Variants of an antibody Fv against human RSPRY1

The starting design is an antibody Fv directed at human RING finger and SPRY domain-containing protein 1 (RSPRY1). All structures and binding effects here are computed, not measured.

Target sequence: LFLKEGRQLTYEKVNLSSIRAMLNSNDVSEYLKISPHGLEARCDASSFESVRCTFCVDAGVWYYEVTVVTSGVMQIGWATRDSKFLNHEGYGIGDDEYSCAYDGCRQLIWYNARSKPHIHPCWKEGDTVGFLLDLNEKQMIFFLNGNQLPPEKQVFSSTVSGFFAAASFMSYQQCEFNFGAKPF

Starting design: VH: QVQLQESGPGLVKPSQTLSLTCSFSGFSLSTTGVRVGWIRQPSGKGLEWLAHIAYDDWTYYNPSLKSRLTISKDTSKNQVSLKITSVTAADTAVYFCARSPFFGYWFDSWGQGTLVTVSS VL: DIQMTQSTSSLSASVGDRVTITCRASQDITSYLNWYQQKPGKAVKLLIYWASRLESGVPSRFSGSGSGTDYTLTISSLQQEDFATYFCQQSSDDPYTFGQGTKLEIK

A model of the two together, with the target as the first chain:
């Protein structure tokens, strides 16, 4: 899960022996379905359903990817433990001050329930979305098929705890996570 | 049609506060994504972004000048105001008001500018 | 702060010429780059936003290209009304910063 940031990206070897990185079935909103291997989630409800992964990071540079299975509304990014899943009120990842999310359907970055547009095109089925967390420089970087956006920094002004990979799903949306078991 | 017009004092003495007003028409500052702000151009020099105020009341300032700047809006009057405290000769410039229709990512409409001179 | 450099401060050309104006950023600005036209006595005009997208009402002879740190504005067939000063500007990181300008003059 560790990747050196910047224009000198090097291929990294992820050591999975020390982690069981997957979506956390004990840290998930009520109606989100998680696959048996813990790397895929799908919402079949009419509410906005959320999940955090099993690992919390508080130092270093971390990276994970998602494969877009359905191209609808999902908010995917990073959240601390303090981020709340208010799924019946339409709040998800990026809708509080403890989380920041990329939305490739509506072309938005979400923080503190505020959105701003980004330059990436709408995501399509099969696209790879990257999520970099740099805890040294206190920035988050989102990628679509290797193309990065400007760093996001605002979430660090109100957080002092570690971050989890996290996501929220509109009805019928699905994606697959890669926390390093597959090459990036 | 979108129009913006700057007004200001023309001449300000050093150490005083410079006050500028942008009056605009043809759009609403309440529209999602809209920001209105200020860019200045000292004589013979490049453009310098100063501040924005957004549709949702958030303010954004150039960090190098933030301690001296205050931006505010009056949505009912279609006005945005900028104050710059403790001015010096370095603040002599043409001051432009500009609109971003899209979260500050570009400025699609500009006023003609108003010259402000800081001199004794 | 991200420094924006336009290496040419003045450029002479004739009507009908193809003209390129360059802009370099001190770090990767991920195509968050705009181009503006400034004429004396007139409001500044947006030409190109997000590196390559043409603003509504701007003639198609204007185009933008580039990525990373290096960007260009191209005027494919120069017209009399195109003699002006051109500025690039980045919106990737605060504070937003401008190049110093390139003045395009009649030859």
């Amino acid at each position: 899960l560790f990747l050196k940031e910047g224009r000198q990206l090097t291929y990294e070897k992820v050591n999975l022996s020390s982690i069981r990185a997957m979506l956390n079935s004990n840290d998930v909103s009520e109606y989100l379905k998680i696959s048996p291997h813990g790397l895929e989630a799908r919402c079949d409800a009419s509410s906005f359903e959320s999940v955090r992964c099993t690992f919390c990071v508080d130092a270093g540079v971390w990276y994970y990817e998602v494969t877009v299975v359905t191209s609808g509304v999902m908010q995917i990014g990073w959240a601390t433990r303090d981020s709340k899943f208010l799924n019946h009120e339409g709040y998800g990842i990026g809708d509080d001050e403890y989380s920041c999310a990329y939305d490739g359907c509506r072309q938005l970055i979400w923080y503190n329930a505020r959105s701003k547009p980004h330059i990436h095109p709408c995501w399509k089925e099969g696209d790879t979305v990257g999520f970099l967390l740099d805890l040294n420089e206190k920035q988050m970087i989102f990628f679509l098929n290797g193309n990065q956006l400007p760093p996001e920094k605002q979430v660090f002004s109100s957080t002092v705890s570690g971050f989890f990979a996290a996501a929220s799903f509109m009805s019928y949306q699905q994606c697959e996570f890669n926390f390093g078991a597959k090459p990036f | 049609q979108v129009q913006l017009q700057e007004s200001g004092p023309g001449l300000v003495k050093p150490s005083q506060t410079l006050s500028l007003t942008c009056s605009f028409s043809g759009f609403s500052l309440s529209t999602t994504g809209v920001r209105v702000g200020w860019i200045r151009q000292p004589s013979g020099k490049g453009l310098e972004w100063l501040a924005h105020i957004a549709y949702d009341d958030w303010t954004y300032y150039n960090p190098s000048l933030k301690s001296r700047l205050t931006i505010s809006k009056d949505t009912s009057k279609n006005q945005v105001s900028l104050k710059i405290t403790s001015v010096t000769a370095a603040d002599t410039a043409v001051y432009f008001c500009a609109r971003s229709p899209f979260f500050g990512y570009w400025f699609d409409s500009w006023g003609q500018g108003t010259l402000v001179t800081v001199s004794s | 702060d991200i420094q924006m450099t336009q290496s040419t401060s003045s450029l002479s050309a004739s009507v009908g010429d193809r003209v390129t104006i360059t802009c370099r950023a001190s770090q990767d600005i991920t195509s968050y780059l705009n181009w503006y036209q400034q004429k004396p006595g007139k409001a500044v005009k947006l030409l190109i936003y997000w590196a390559s997208r043409l603003e509504s009402g701007v003639p198609s002879r204007f185009s933008g290209s580039g990525s990373g740190t290096d960007y260009t504005l191209t005027i494919s067939s120069l017209q009399q009304e195109d003699f002006a000063t051109y500025f690039c500007q980045q919106s990737s990181d605060d504070p937003y910063t401008f190049g110093q300008g390139t003045k395009l003059e009649i030859k």

H: and L: mark the binder's heavy and light chains, each numbered sequentially. Residues without a prefix belong to the target.

The Fv sits against a target strand and nearby loops. In CDR-H2, H:Asp56 forms a salt bridge with Arg114, and H:Trp58 lies against the same arginine. H:Phe102, H:Phe103 and H:Tyr105 of CDR-H3 gather around Pro117. In the light chain, L:Tyr32 and L:Trp50 meet Ile119, L:Thr30 rests against Gln148 and Leu149, and L:Asp93 pairs with Lys153. Each mutant is compared with the reference, the best design up to that point.

1. The predicted interaction with the target suffers badly in the H:W58I mutant. The tryptophan lies against Arg114, whereas with isoleucine the Fv cannot be placed reliably. A broad aromatic face suits arginine's flat, charged group, and a branched aliphatic side chain may be a poor substitute in this starting interface.

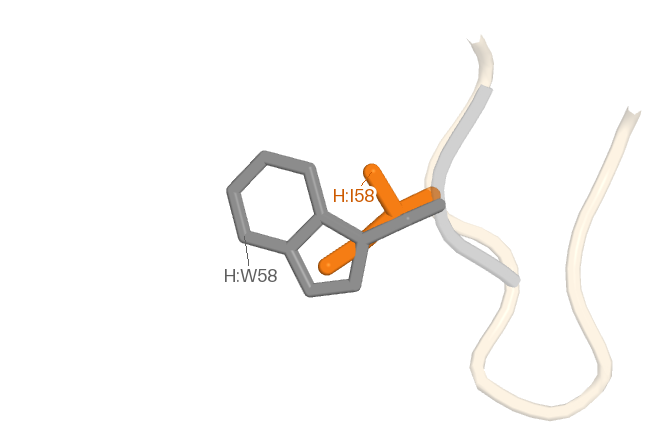
H:W58I with the old binder overlaid on the new pose, the old side chain gray and the new one orange; target residues, blue in close-ups, are too distant to appear. These views use one predicted model apiece and draw its polar contacts as dashes; the text follows the consensus of the predictions, so the two can differ.

2. The H:F103S mutant is predicted to lose much of its affinity. The phenylalanine covers Lys116 and Pro117, and serine leaves no trustworthy binding arrangement. Serine is probably too small and polar to cover the proline ring and the lysine's hydrocarbon stem.

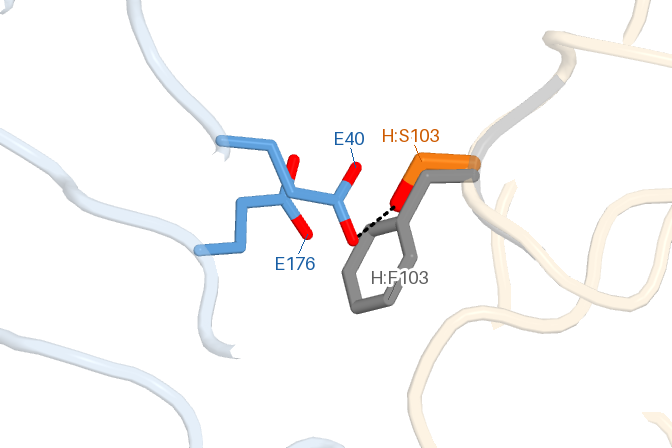
H:F103S with the old binder overlaid on the new pose, showing target residues Glu40 and Glu176.

3. If we introduce H:D56E, we can expect far looser binding. The aspartate pairs with Arg114, but the glutamate mutant has no well-defined position on the target. Since the charge is unchanged, the extra methylene may spoil the geometry of the salt bridge.

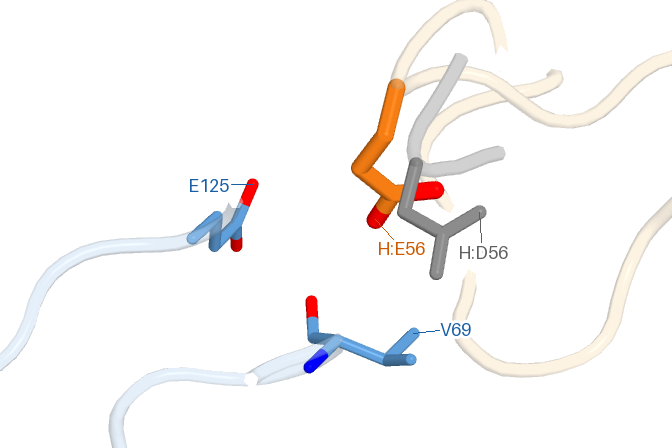
H:D56E with the old binder overlaid on the new pose, showing target residues Val69 and Glu125.

4. Put simply, H:F103L makes the modelled binder stick far less tightly. The phenylalanine's fit against Lys116 and Pro117 again gives way to an uncertain placement. Taken with the serine result, this suggests that hydrophobicity is not enough and that the site prefers a large, flat ring.

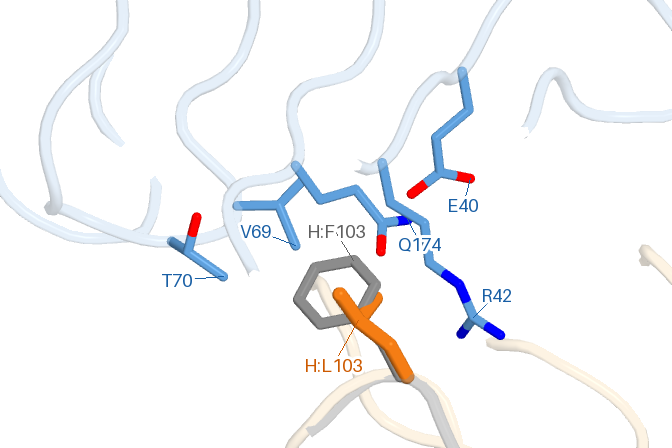
H:F103L with the old binder overlaid on the new pose, showing target residues Glu40, Arg42, Val69, Thr70 and Gln174.

5. The computed interaction benefits greatly from L:S92F. Serine at this CDR-L3 position only grazes Pro150, while phenylalanine lies along Gln148, Leu149, Pro150 and Pro151. Burying this largely nonpolar loop probably explains the gain. Elsewhere, H:Trp58 shifts from Arg114 to Gln154, H:Tyr60 gains a hydrogen bond to Gln154, and L:Thr30 bonds to the Gln148 backbone. This mutant becomes the reference.

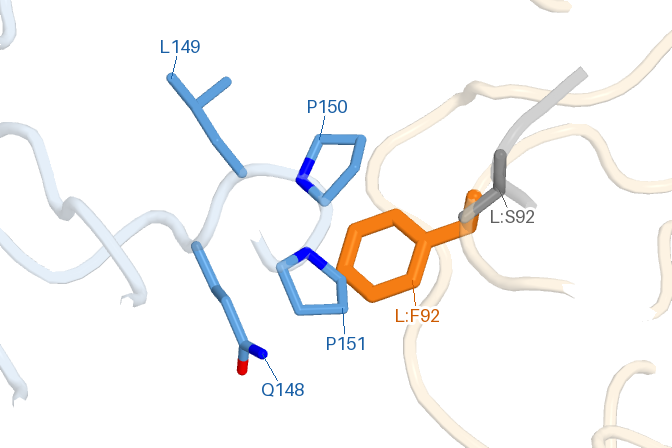
L:S92F with target residues Gln148, Leu149, Pro150 and Pro151.

6. The H:Y105F mutant loses predicted affinity. The tyrosine donates a hydrogen bond to the Pro117 backbone; phenylalanine touches the proline but has no hydroxyl to offer, which likely accounts for part of the cost. Among other shifts, L:Tyr32 leaves Leu149, and H:Arg35 comes close to the similarly charged Lys116.

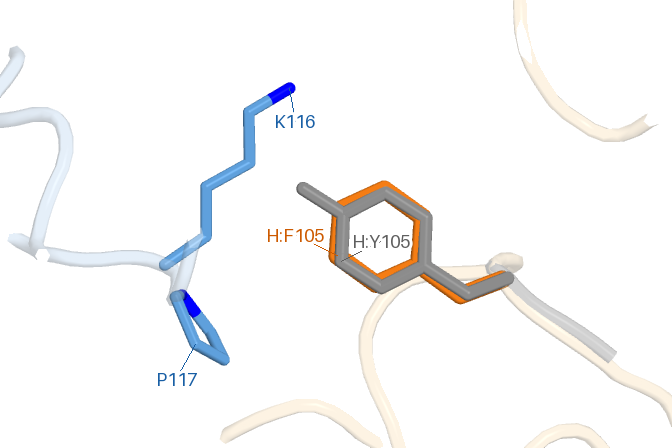
H:Y105F with target residues Lys116 and Pro117.

7. With L:T30A, the prediction is looser binding. This CDR-L1 threonine hydrogen-bonds to the Gln148 backbone, whereas alanine only brushes Ile119 and Gln148. The salt bridge from H:Asp56 to Arg114 also goes, as does the contact of H:Trp58 with Gln154. New contacts, including L:Asp28 against Arg7, apparently do not compensate.

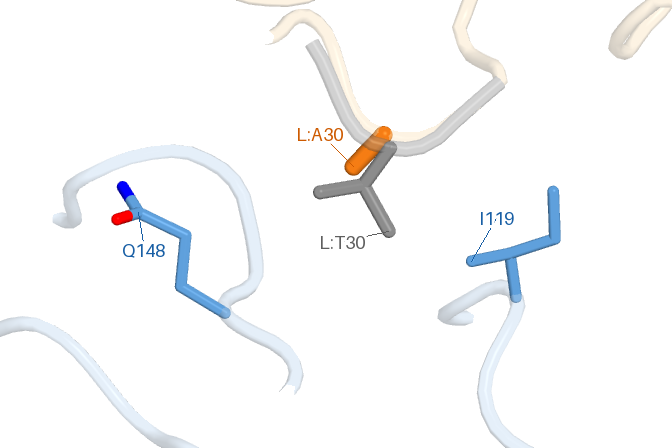
L:T30A with target residues Ile119 and Gln148.

8. In short, L:W50M is expected to make the binder hold on much less tightly. Methionine at this CDR-L2 position still touches Ile119, as tryptophan does. However, H:Tyr105 and L:Tyr32 lose their hydrogen bonds to the target backbone, and H:Asp56 loses its salt bridge. The rigid indole may brace the wider interface in a way that a flexible chain cannot, even with L:Gln27 now reaching Arg7.

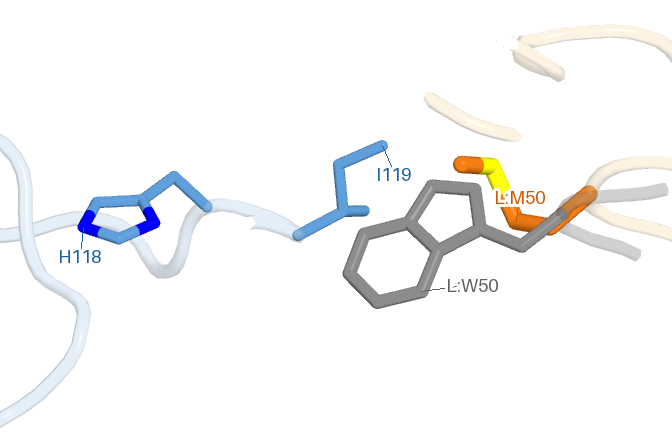
L:W50M with target residues His118 and Ile119.

9. The modelled interaction benefits slightly from L:T30G. Like alanine, glycine gives up the hydrogen bond to Gln148 and only skims that residue and Ile119, but here the rest of the interface stays intact. The bond therefore seems dispensable. The contacts do not explain the gain, though glycine's backbone freedom might help the loop settle. The change joins L:S92F in the reference.

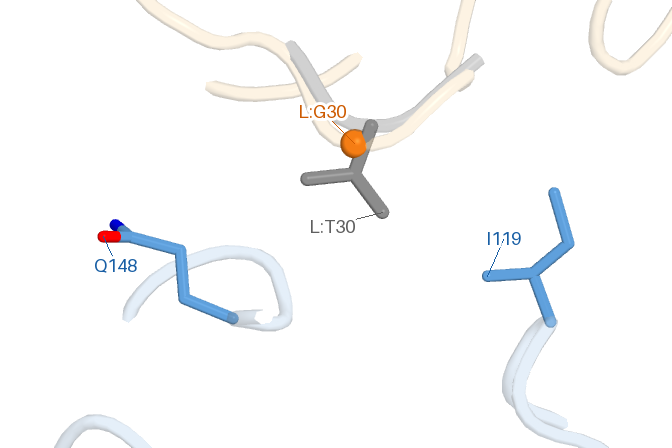
L:T30G with target residues Ile119 and Gln148.

10. The L:Y32A mutant shows a large drop in computed affinity. The tyrosine hydrogen-bonds to the Ile119 backbone and nestles against Ile119, Leu149 and Pro150. With alanine, no dependable arrangement of the complex emerges, presumably because a methyl group cannot span these neighbouring target loops.

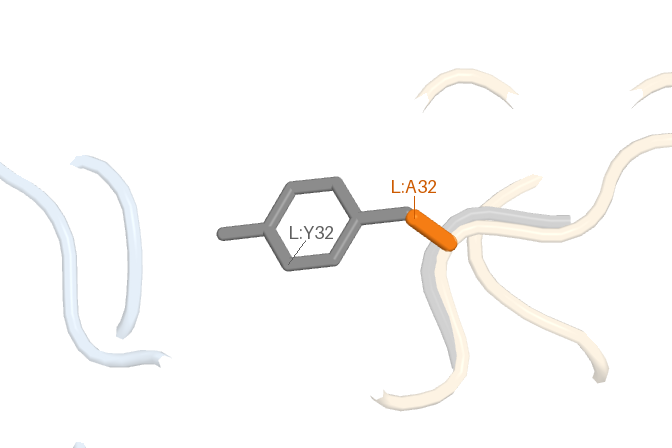
L:Y32A with the old binder overlaid on the new pose and no target residue near enough to draw.

11. If we introduce H:R35H, we see tighter predicted binding. Neither residue at this CDR-H1 position makes a lasting target contact, although H:Trp58 regains its contact with Arg114. The effect is probably indirect: smaller, mostly neutral histidine may ease repulsion from the basic strand or let nearby side chains sit better. This change also enters the reference.

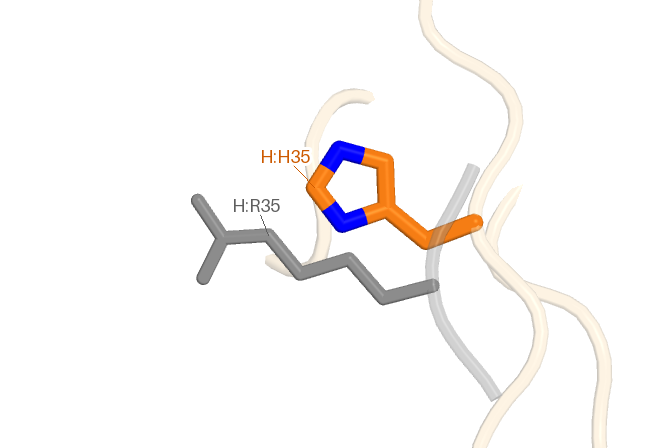
H:R35H, with no target residue near enough to draw.

12. Put simply, H:W58Q leaves the modelled binder sticking about as before. The tryptophan touches Tyr111, Arg114 and Gln154, while glutamine hardly reaches Gln154. A new hydrogen bond from L:Gln27 to Glu5 may offset the loss. The contrast with H:W58I could reflect either glutamine's polarity or support from the changes adopted since. The reference keeps tryptophan.

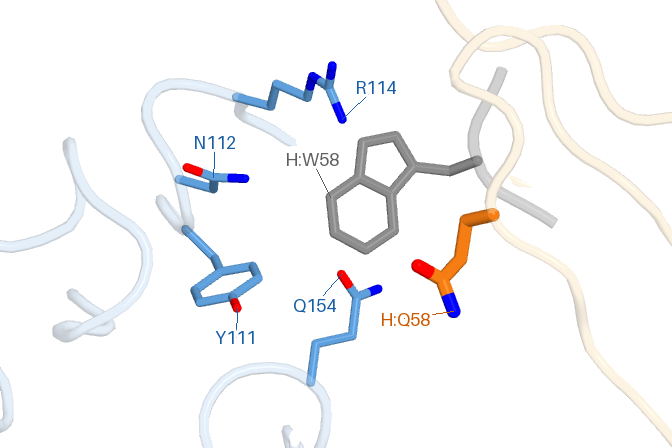
H:W58Q with target residues Tyr111, Asn112, Arg114 and Gln154.

13. The predicted interaction suffers with H:Y105R. Tyrosine both rests on Pro117 and bonds to its backbone. Arginine instead touches Pro150 and brings a positive charge near Lys116, which probably repels it. Arg114 also loses its salt bridge to H:Asp56 and its contact with H:Trp58, although H:Tyr55 now meets it.

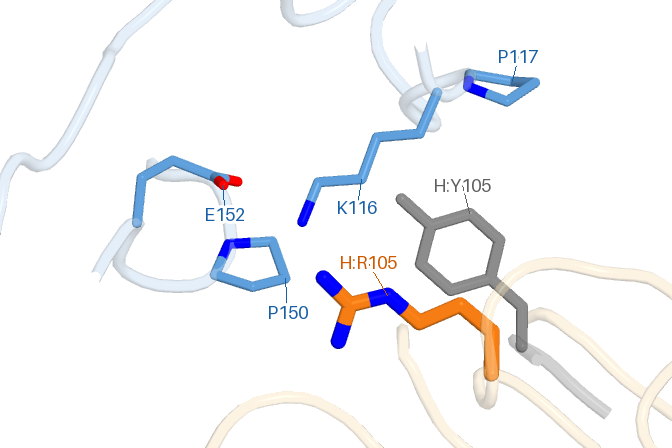
H:Y105R with target residues Lys116, Pro117, Pro150 and Glu152.

14. The H:Y105Q mutant is computed to lose affinity. Glutamine preserves the hydrogen bond to the Pro117 backbone but not the packing against the proline, and H:Trp58 trades Arg114 for Ser157. Alongside the phenylalanine and arginine results, this suggests that the position needs a ring and a hydrogen-bond donor together.

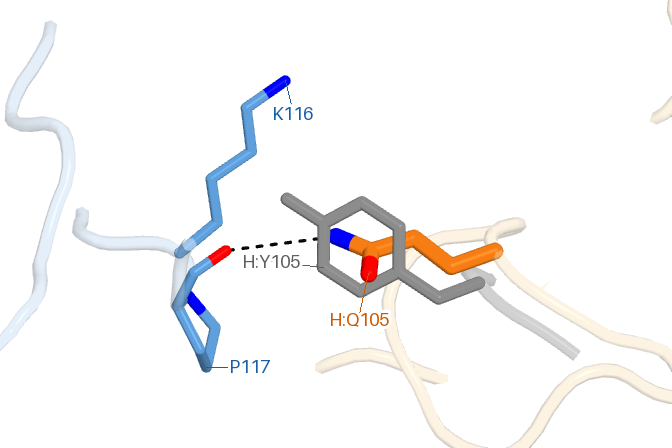
H:Y105Q with target residues Lys116 and Pro117.

The best design in the series carries L:S92F, L:T30G and H:R35H. It is predicted to bind far better than the start, and its interface is modelled with confidence.

Final design: VH: QVQLQESGPGLVKPSQTLSLTCSFSGFSLSTTGVHVGWIRQPSGKGLEWLAHIAYDDWTYYNPSLKSRLTISKDTSKNQVSLKITSVTAADTAVYFCARSPFFGYWFDSWGQGTLVTVSS VL: DIQMTQSTSSLSASVGDRVTITCRASQDIGSYLNWYQQKPGKAVKLLIYWASRLESGVPSRFSGSGSGTDYTLTISSLQQEDFATYFCQQSFDDPYTFGQGTKLEIK

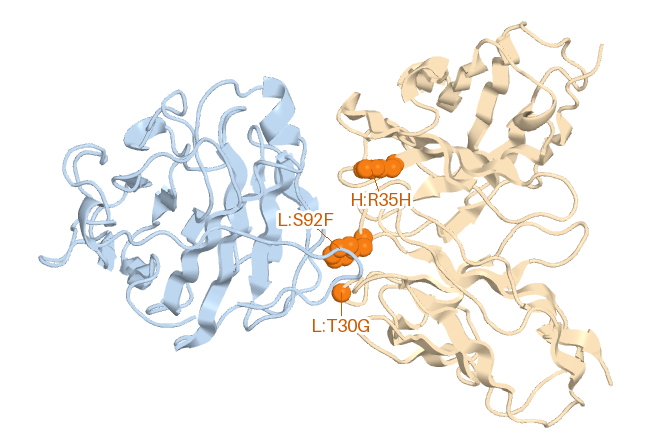
The whole final complex, with the target pale blue, the binder pale orange and side chains that differ from the start as orange spheres.

The predictions favor aromatic cover over this target's proline-rich surface: phenylalanine at L:92 along Gln148 to Pro151, phenylalanine at H:103 over Lys116 and Pro117, and tryptophan at L:50 against His118 and Ile119. Tyrosines suit L:32 and H:105, where they combine packing with hydrogen bonds to the target backbone. Acidic residues meet the flanking positive charges, with aspartate preferred to glutamate at H:56 opposite Arg114. L:Asp93 and L:Asp94 pair with Lys153 and H:Phe102 touches Pro117, though these positions are untested.

Glycine is marginally favored at L:30, where alanine costs predicted affinity, and histidine is preferred to arginine at H:35. Position H:58 tolerates glutamine in the final design, but not isoleucine in the starting one. The predictions argue against shrinking the central aromatics, replacing them with flexible chains, or placing positive charge near Lys116.